The target is a UPAR/Ly6 domain-containing protein from Ciona intestinalis.

Target sequence: MYLNYFVRPPRRGLRCLVCYKARSHEECEATGTIKRCLRNEQQCATDIRTLNWGRKEITKYCKQEAACLNERKQNPVDCRNNGPNKLCRCCCGSDLCNMDATLCTGSI

Starting minibinder sequence: DDDDDDDDDDDEAEEARLLRRRIRILLRVIEKIMSEQGESSDDARRLIRFIRRLIDSASDDELSVEILQLMLDFLKDMFRELRARSAARRAASQ

Folding the sequences together gives this model.
Amino acid sequence: MYLNYFVRPPRRGLRCLVCYKARSHEECEATGTIKRCLRNEQQCATDIRTLNWGRKEITKYCKQEAACLNERKQNPVDCRNNGPNKLCRCCCGSDLCNMDATLCTGSI
Amino acid sequence: DDDDDDDDDDDEAEEARLLRRRIRILLRVIEKIMSEQGESSDDARRLIRFIRRLIDSASDDELSVEILQLMLDFLKDMFRELRARSAARRAASQ
């Protein structure tokens, strides 16, 4: 009970990498911005769109967990290997977890 | 065992570590672009190599967060200039 009145462990918002339509994960990390997310944004997101000729557009940002859960249901349809304009949306919940490529390599 | 009062004196050290990581990545990206385009002058290659040696050899207290942020901002500008030169060169050759 006493720990509840003293609930202020250091509270730094989750940090996420933020970039818009980068050509690669390395380009996103190198040129993007590290943002401390809002309190209701407890996830880091990575959206990978594969366009014609295999070109990728990678966007990363802070995201609400509820949105991540809803959008994850779309991956079996939108993140298919054989579709044009493939879009894979992935979320993770640890600090700076969307900095690298491994987050969105699992199709399942 | 019960020392939960000094909880964030490491923020600057952690920020510096993250900046060093991003600088190393950006150096690699810039070197790759320069190599692929064949546009690197000796001065630009020497500067990139100098920055890499500085990042790899300097102790944590020799490069402050402020200095690391300036280095990162400089490398971002260099990256943008290299990308702009590539776009202009493709437009001119078309």
């Amino acid at each position: 009970m006493y720990l509840n009145y003293f609930v202020r462990p250091p509270r730094r918002g989750l940090r996420c990498l933020v970039c818009y339509k980068a050509r690669s994960h390395e380009e996103c990390e190198a040129t993007g911005t590290i943002k401390r997310c809002l309190r209701n944004e407890q996830q880091c997101a990575t959206d990978i769109r594969t366009l014609n000729w295999g070109r990728k557009e990678i966007t990363k940002y802070c995201k609400q967990e509820a949105a991540c859960l809803n959008e994850r249901k779309q991956n079996p349809v939108d993140c298919r290997n054989n579709g044009p304009n493939k879009l894979c949306r992935c979320c993770c919940g640890s600090d700076l977890c969307n900095m690298d490529a491994t987050l969105c390599t699992g199709s399942i | 065992d019960d020392d939960d009062d000094d909880d964030d004196d490491d923020d600057e050290a952690e920020e510096a570590r993250l900046l060093r990581r991003r600088i190393r990545i950006l150096l690699r990206v810039i070197e790759k672009i320069m190599s692929e385009q064949g546009e690197s002058s000796d001065d630009a290659r020497r500067l990139i190599r100098f920055i890499r040696r500085l990042i790899d050899s300097a102790s944590d207290d020799e490069l402050s967060v402020e200095i690391l942020q300036l280095m990162l901002d400089f490398l971002k500008d260099m990256f943008r200039e290299l990308r702009a030169r590539s776009a202009a060169r493709r437009a001119a050759s078309q």

All structures and binding effects described here are computed predictions, not measurements.

The first design makes the substitution L18I in the binder's first helix, where leucine rests against target I34 and L96. With L18I applied, binding to the target is predicted to be enhanced, and this becomes the running best. Isoleucine only grazes target I34, L96 and M99, while binder R21 gains packing against target E29. The lighter contact at position 18 does not explain the gain, though the branched side chain may let the helix settle differently.

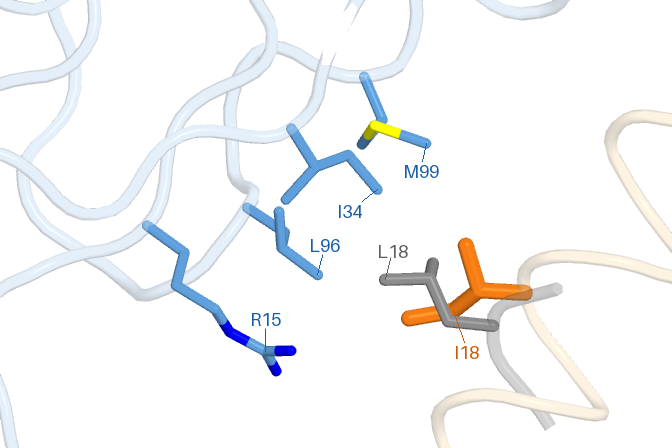
L18I, with the old side chain in gray, the new one in orange, and target R15, I34, L96 and M99 in blue. Only one of the repeated predictions is pictured each time, with dashes for its possible hydrogen bonds; a bond that most other predictions lack is treated as absent in the text.

R83V changes a third-helix arginine that forms a salt bridge with target E27 and lies against target R23, despite their like charges. The R83V variant is predicted to be a weaker binder than the running best. Valine hardly reaches target R23 and cannot form the salt bridge, so relieving the repulsion apparently does not repay what is lost.

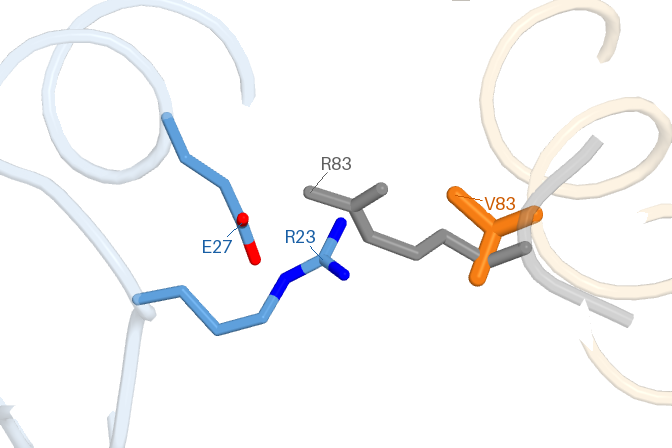
R83V beside target R23 and E27.

V29P replaces a first-helix valine that just brushes target E26. In the prediction, the change hurts binding badly, and no reliable bound arrangement emerges. Proline lacks the backbone NH needed for helical hydrogen bonding, so a distorted helix is a likelier cause than the loss of so light a contact.

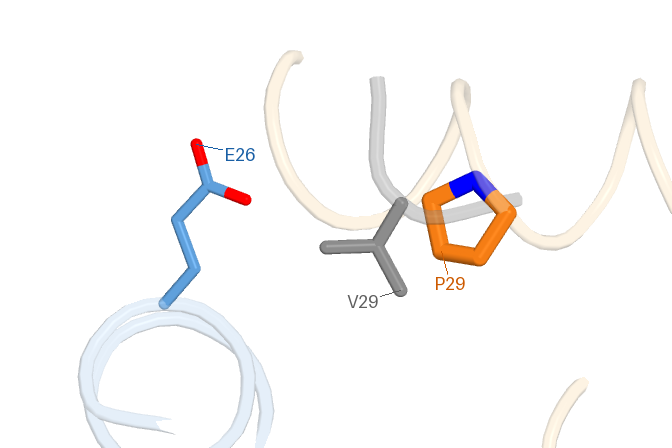
V29P near target E26.

The next design combines I25H, R28Y, K76W and F79H. In the first helix, I25 packs against target E26, E29 and A30, and R28 pairs with target E26. In the third, K76 meets target T31 and hydrogen-bonds to the target backbone at G32, while F79 lies against target E27 and T31. Against the target, this set makes for a much worse predicted binder, with no dependable placement. A lost salt bridge and crowding by new rings are both plausible, but their effects cannot be separated.

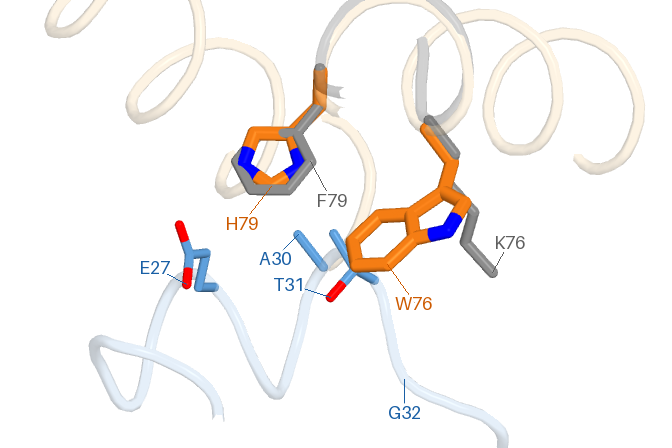
K76W and F79H laid onto the earlier design's pose, with target E27, A30, T31 and G32.

R83K puts lysine in place of the arginine that contacts target R23 and E27. This variant is expected to lose affinity for the target. Lysine keeps the salt bridge to target E27 but no longer packs against target R23. Positive charge alone thus seems insufficient, and arginine's flat guanidinium group may supply a useful packing surface.

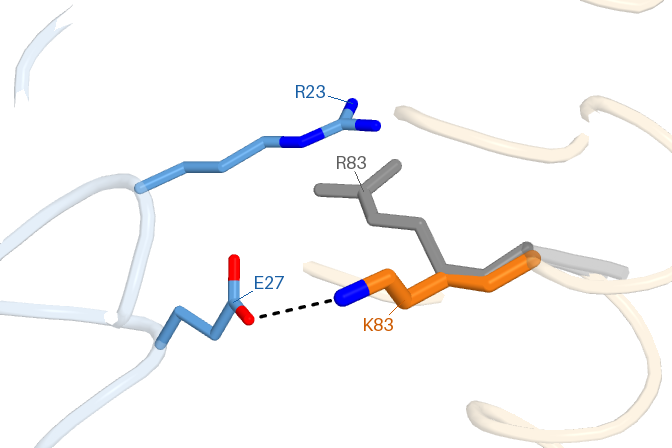
R83K with target R23 and E27.

D11S, L26P, R28S and L72F come together. Binder D11 lightly touches target R12, and binder R28 bridges to target E26. Target A30 is met firmly by binder L26 and faintly by L72 of the third helix. With the running best as the baseline, the combination sharply lowers predicted affinity. The complex is too uncertain to read, though a proline within the first helix and the removal of a charge pair are reasonable suspects.

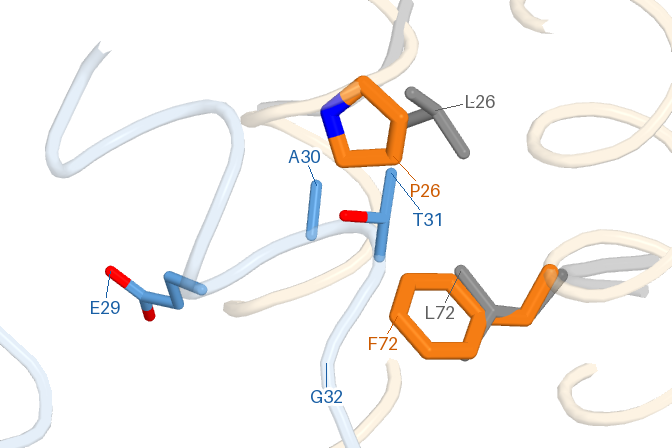
L26P and L72F superimposed on the earlier design's pose, near target E29, A30, T31 and G32.

Another design carries I25L, L26M, F79D and R83L. Binder I25 and L26 together cover target E26, E29 and A30, while binder F79 and R83 cover target R23, E27 and T31. With these substitutions applied, modelled binding is greatly reduced, and the binder finds no convincing position. One possible reason is electrostatic: target E27 loses its positive partner just as an aspartate replaces the ring beside it.

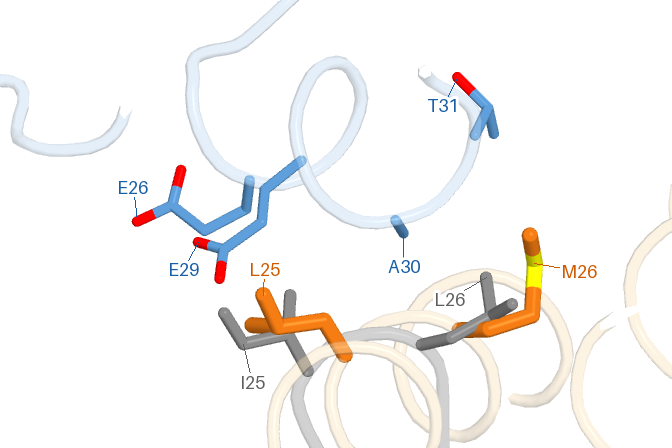
I25L and L26M with target E26, E29, A30 and T31.

R83F exchanges the arginine lying against target R23 and paired with target E27 for an aromatic residue. The R83F variant is computed to be a far weaker binder than the running best. Its contacts cannot be assigned with confidence, but phenylalanine cannot form the salt bridge, which probably contributes.

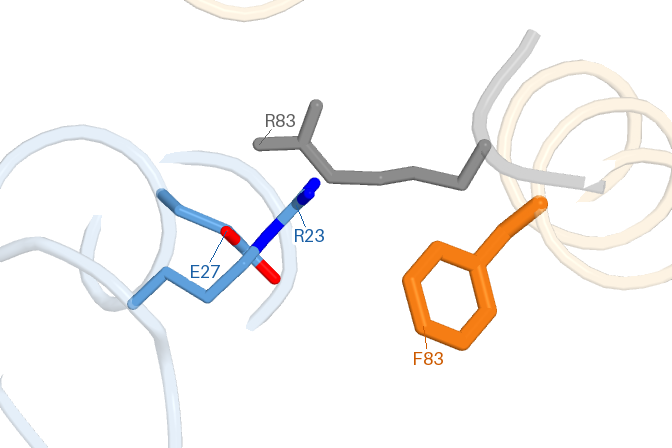
R83F alongside target R23 and E27.

R21K, I25H, K76Y and R83Y span both contacting helices. Binder R21 packs and pairs with target E29, and binder I25 sits against target E26, E29 and A30. Binder K76 meets target T31 and G32, and binder R83 meets target R23 and E27. The combined change is predicted to hurt binding severely, leaving no trustworthy pose. Altering several polar contacts at once may be the cause, but no one substitution can be blamed.

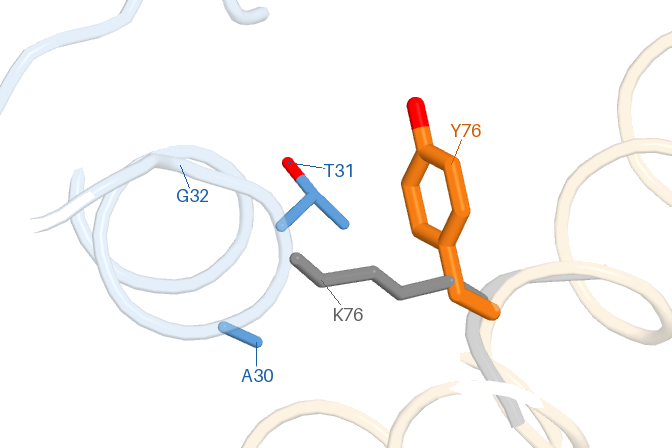
K76Y laid onto the earlier design's pose, with target A30, T31 and G32.

D5L, I18V, I25M and L72V mostly alter glancing contacts: binder D5, in a loop, with target R8; binder I18 with target I34, L96 and M99; and binder L72 with target A30. Binder I25 presses more closely on target E26, E29 and A30. Against the target, the set is expected to make for a much worse binder. No clear binding mode appears, and the old contacts do not explain so large a loss.

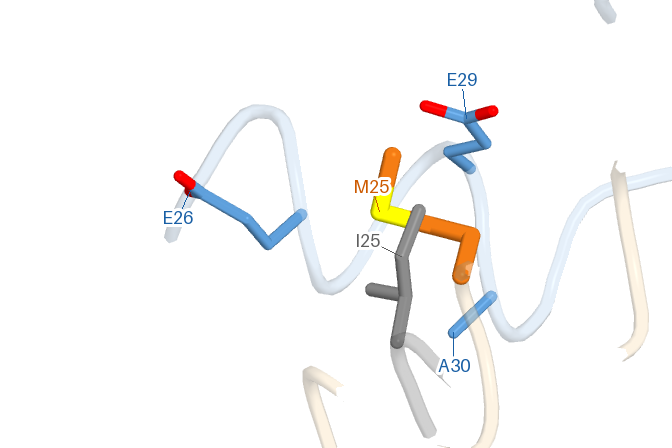
I25M beside target E26, E29 and A30.

R22N shortens a first-helix residue that hydrogen-bonds to the target backbone at E29 and G32. The variant is predicted to lose a great deal of affinity, and it cannot be placed reliably. Asparagine can also donate hydrogen bonds, but it probably lacks the reach and charge that suit arginine to these backbone carbonyls.

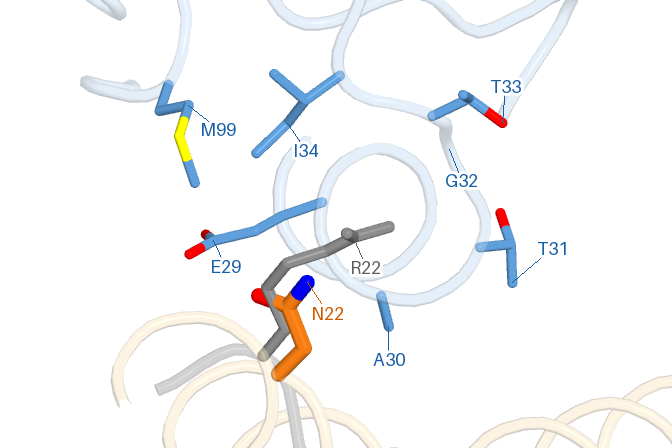
R22N with the target stretch from E29 to I34, and target M99.

D11H, I18T, R22M and R83M are made together. Binder D11 skims target R12, and binder I18 skims target I34, L96 and M99. Binder R22 bonds to the target backbone, and binder R83 engages target R23 and E27. Relative to the running best, which still carries only L18I, this design greatly lowers computed affinity and gives no credible complex. Methionine is long but cannot reproduce either arginine's polar contacts, a likely factor given the single substitutions at those positions.

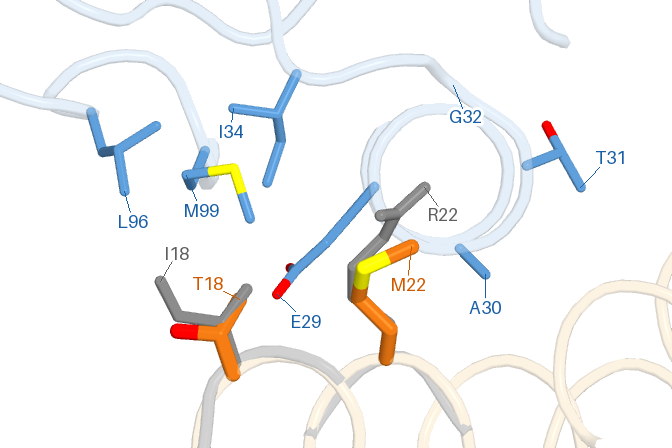
R22M and I18T overlaid on the earlier design's pose, with target residues including E29, G32, I34 and L96.

V29L enlarges the first-helix valine that brushes target E26. With V29L applied, predicted binding is strongly enhanced, and the substitution joins L18I in the running best. Leucine packs against target E27. It probably reaches the aliphatic part of that glutamate where valine falls short, and its greater preference for helices may also help.

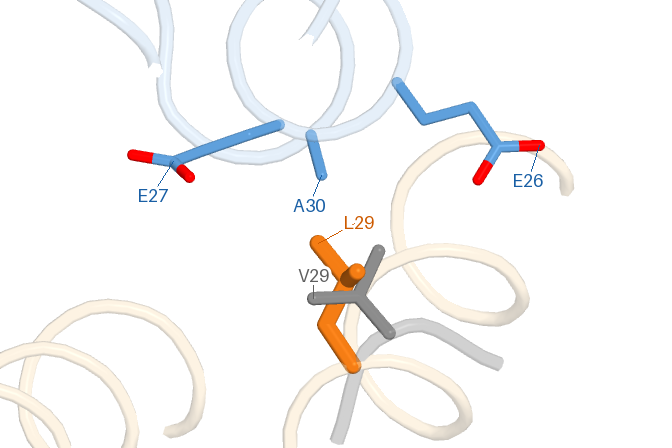
V29L with target E26, E27 and A30.

D11Q, R22K, I25D and R83N follow. In the running best, binder D11 and R83 form salt bridges with target R12 and E27, respectively. Binder R22 bonds to the target backbone at E29 and G32, and binder I25 lies against target E26, E29 and A30. This variant is modelled as a far weaker binder than the running best, with no well-defined placement. It gives up salt bridges and puts an aspartate near target glutamates, either of which could be costly.

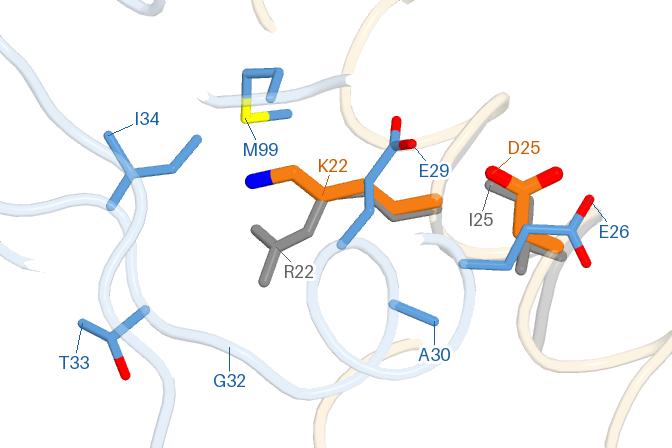
R22K and I25D laid onto the earlier design's pose, with target residues including E26, E29, A30 and G32.

I55M alters a second-helix residue with no persistent target contact. The change is predicted to be about neutral for binding and is not carried forward. Methionine makes no lasting contact either, which fits a position away from the interface.

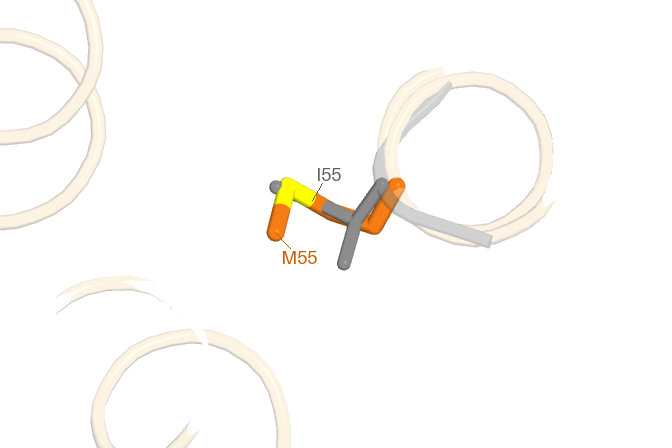
I55M with the old binder laid onto the new pose, and no target residue close enough to draw.

R83F is now tried in the binder carrying L29, where the arginine still packs against target R23 and pairs with target E27. Against the target, R83F makes for a worse binder in the prediction. This time a pose can be read: the ring rests against target R23, but the salt bridge is gone. Lysine keeps only the bridge and phenylalanine only the packing, which suggests that arginine is favored for providing both.

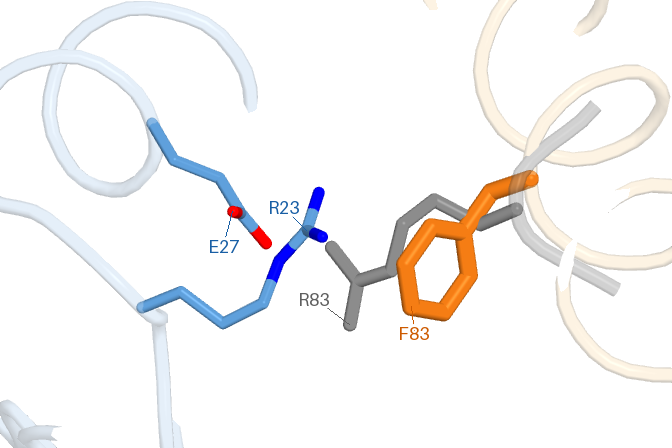
R83F next to target R23 and E27.

The next design combines I25A, L26A, D42E and F79Y. Binder I25 contacts target E26, E29 and A30, binder L26 contacts target A30, and binder F79 contacts target E27 and T31. D42, in the binder's second helix, has no stable target partner. This variant is expected to gain affinity, and all four substitutions enter the running best.

Binder Y79 keeps the ring's packing and adds a hydrogen bond to target E27. Binder A25 still packs against target E29 and A30, while binder A26 only grazes the latter. Elsewhere, binder I18, R21 and R28 gain packing against target L96, M99 and E26, respectively, and binder K76 loses its hydrogen bond to target G32. The new hydroxyl may help, and the alanines may let the first helix sit closer, but neither effect is isolated.

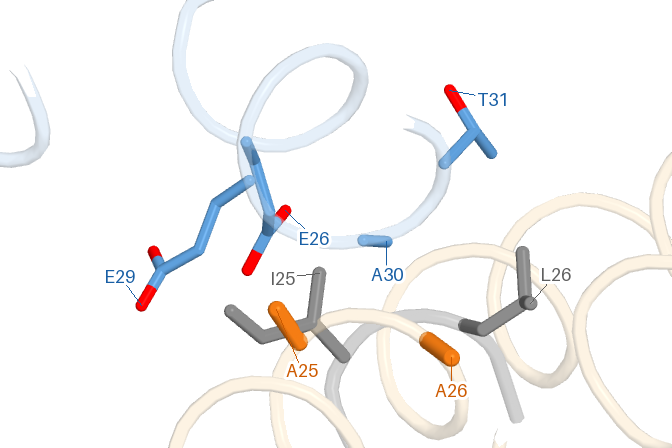
I25A and L26A with target E26, E29, A30 and T31.

D11E lengthens the first-helix aspartate that forms a salt bridge with target R12. With the running best as the baseline, D11E leaves predicted affinity about level, and it is not kept. Glutamate gives up the bridge and only brushes target R36, suggesting that this charge pair contributes little.

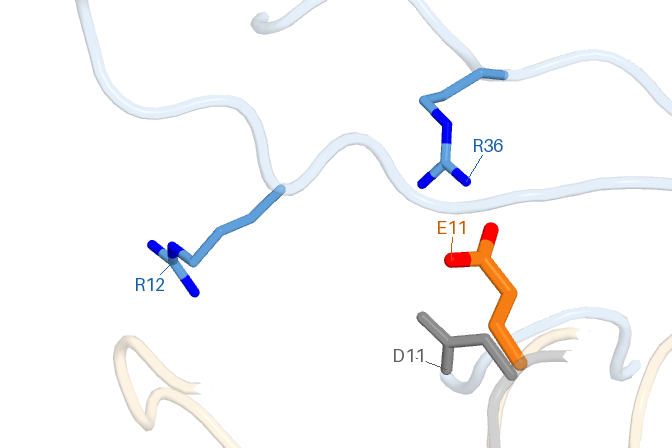
D11E near target R12 and R36.

The best design overall carries L18I, I25A, L26A, V29L, D42E and F79Y. It is predicted to bind far better than the starting design, and its interface is modelled with confidence.

Final sequence: DDDDDDDDDDDEAEEARILRRRIRAALRLIEKIMSEQGESSEDARRLIRFIRRLIDSASDDELSVEILQLMLDFLKDMYRELRARSAARRAASQ

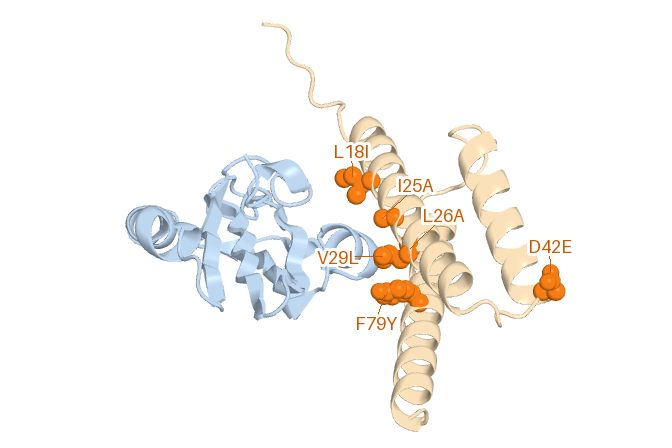
The whole final complex, with the target in pale blue, the binder in pale orange, and side chains that differ from the start as orange spheres.

The predictions favor a binder whose first and third helices meet the target's acidic helix with arginines and close packing. Binder R21, R28 and R83 pair with target E29, E26 and E27, respectively, while binder R22 hydrogen-bonds to the target backbone at E29 and G32. The case for arginine is strongest at binder positions 22 and 83, where single substitutions lower predicted binding. Binder R21 and R28 are changed only in combinations, as is binder K76, which rests on target T31.

Around these charges, the predictions favor isoleucine at binder position 18, against target L96, and leucine at binder position 29, against target E26 and E27. Alanines at binder positions 25 and 26 and a hydrogen-bonding tyrosine at 79 are favored as a group. Binder positions 11 and 55 tolerate the conservative substitutions tried. The predictions argue against proline in the first helix, against replacing binder R22 or R83 and, more tentatively, against acidic side chains at binder positions 25 and 79, which face the target's glutamates.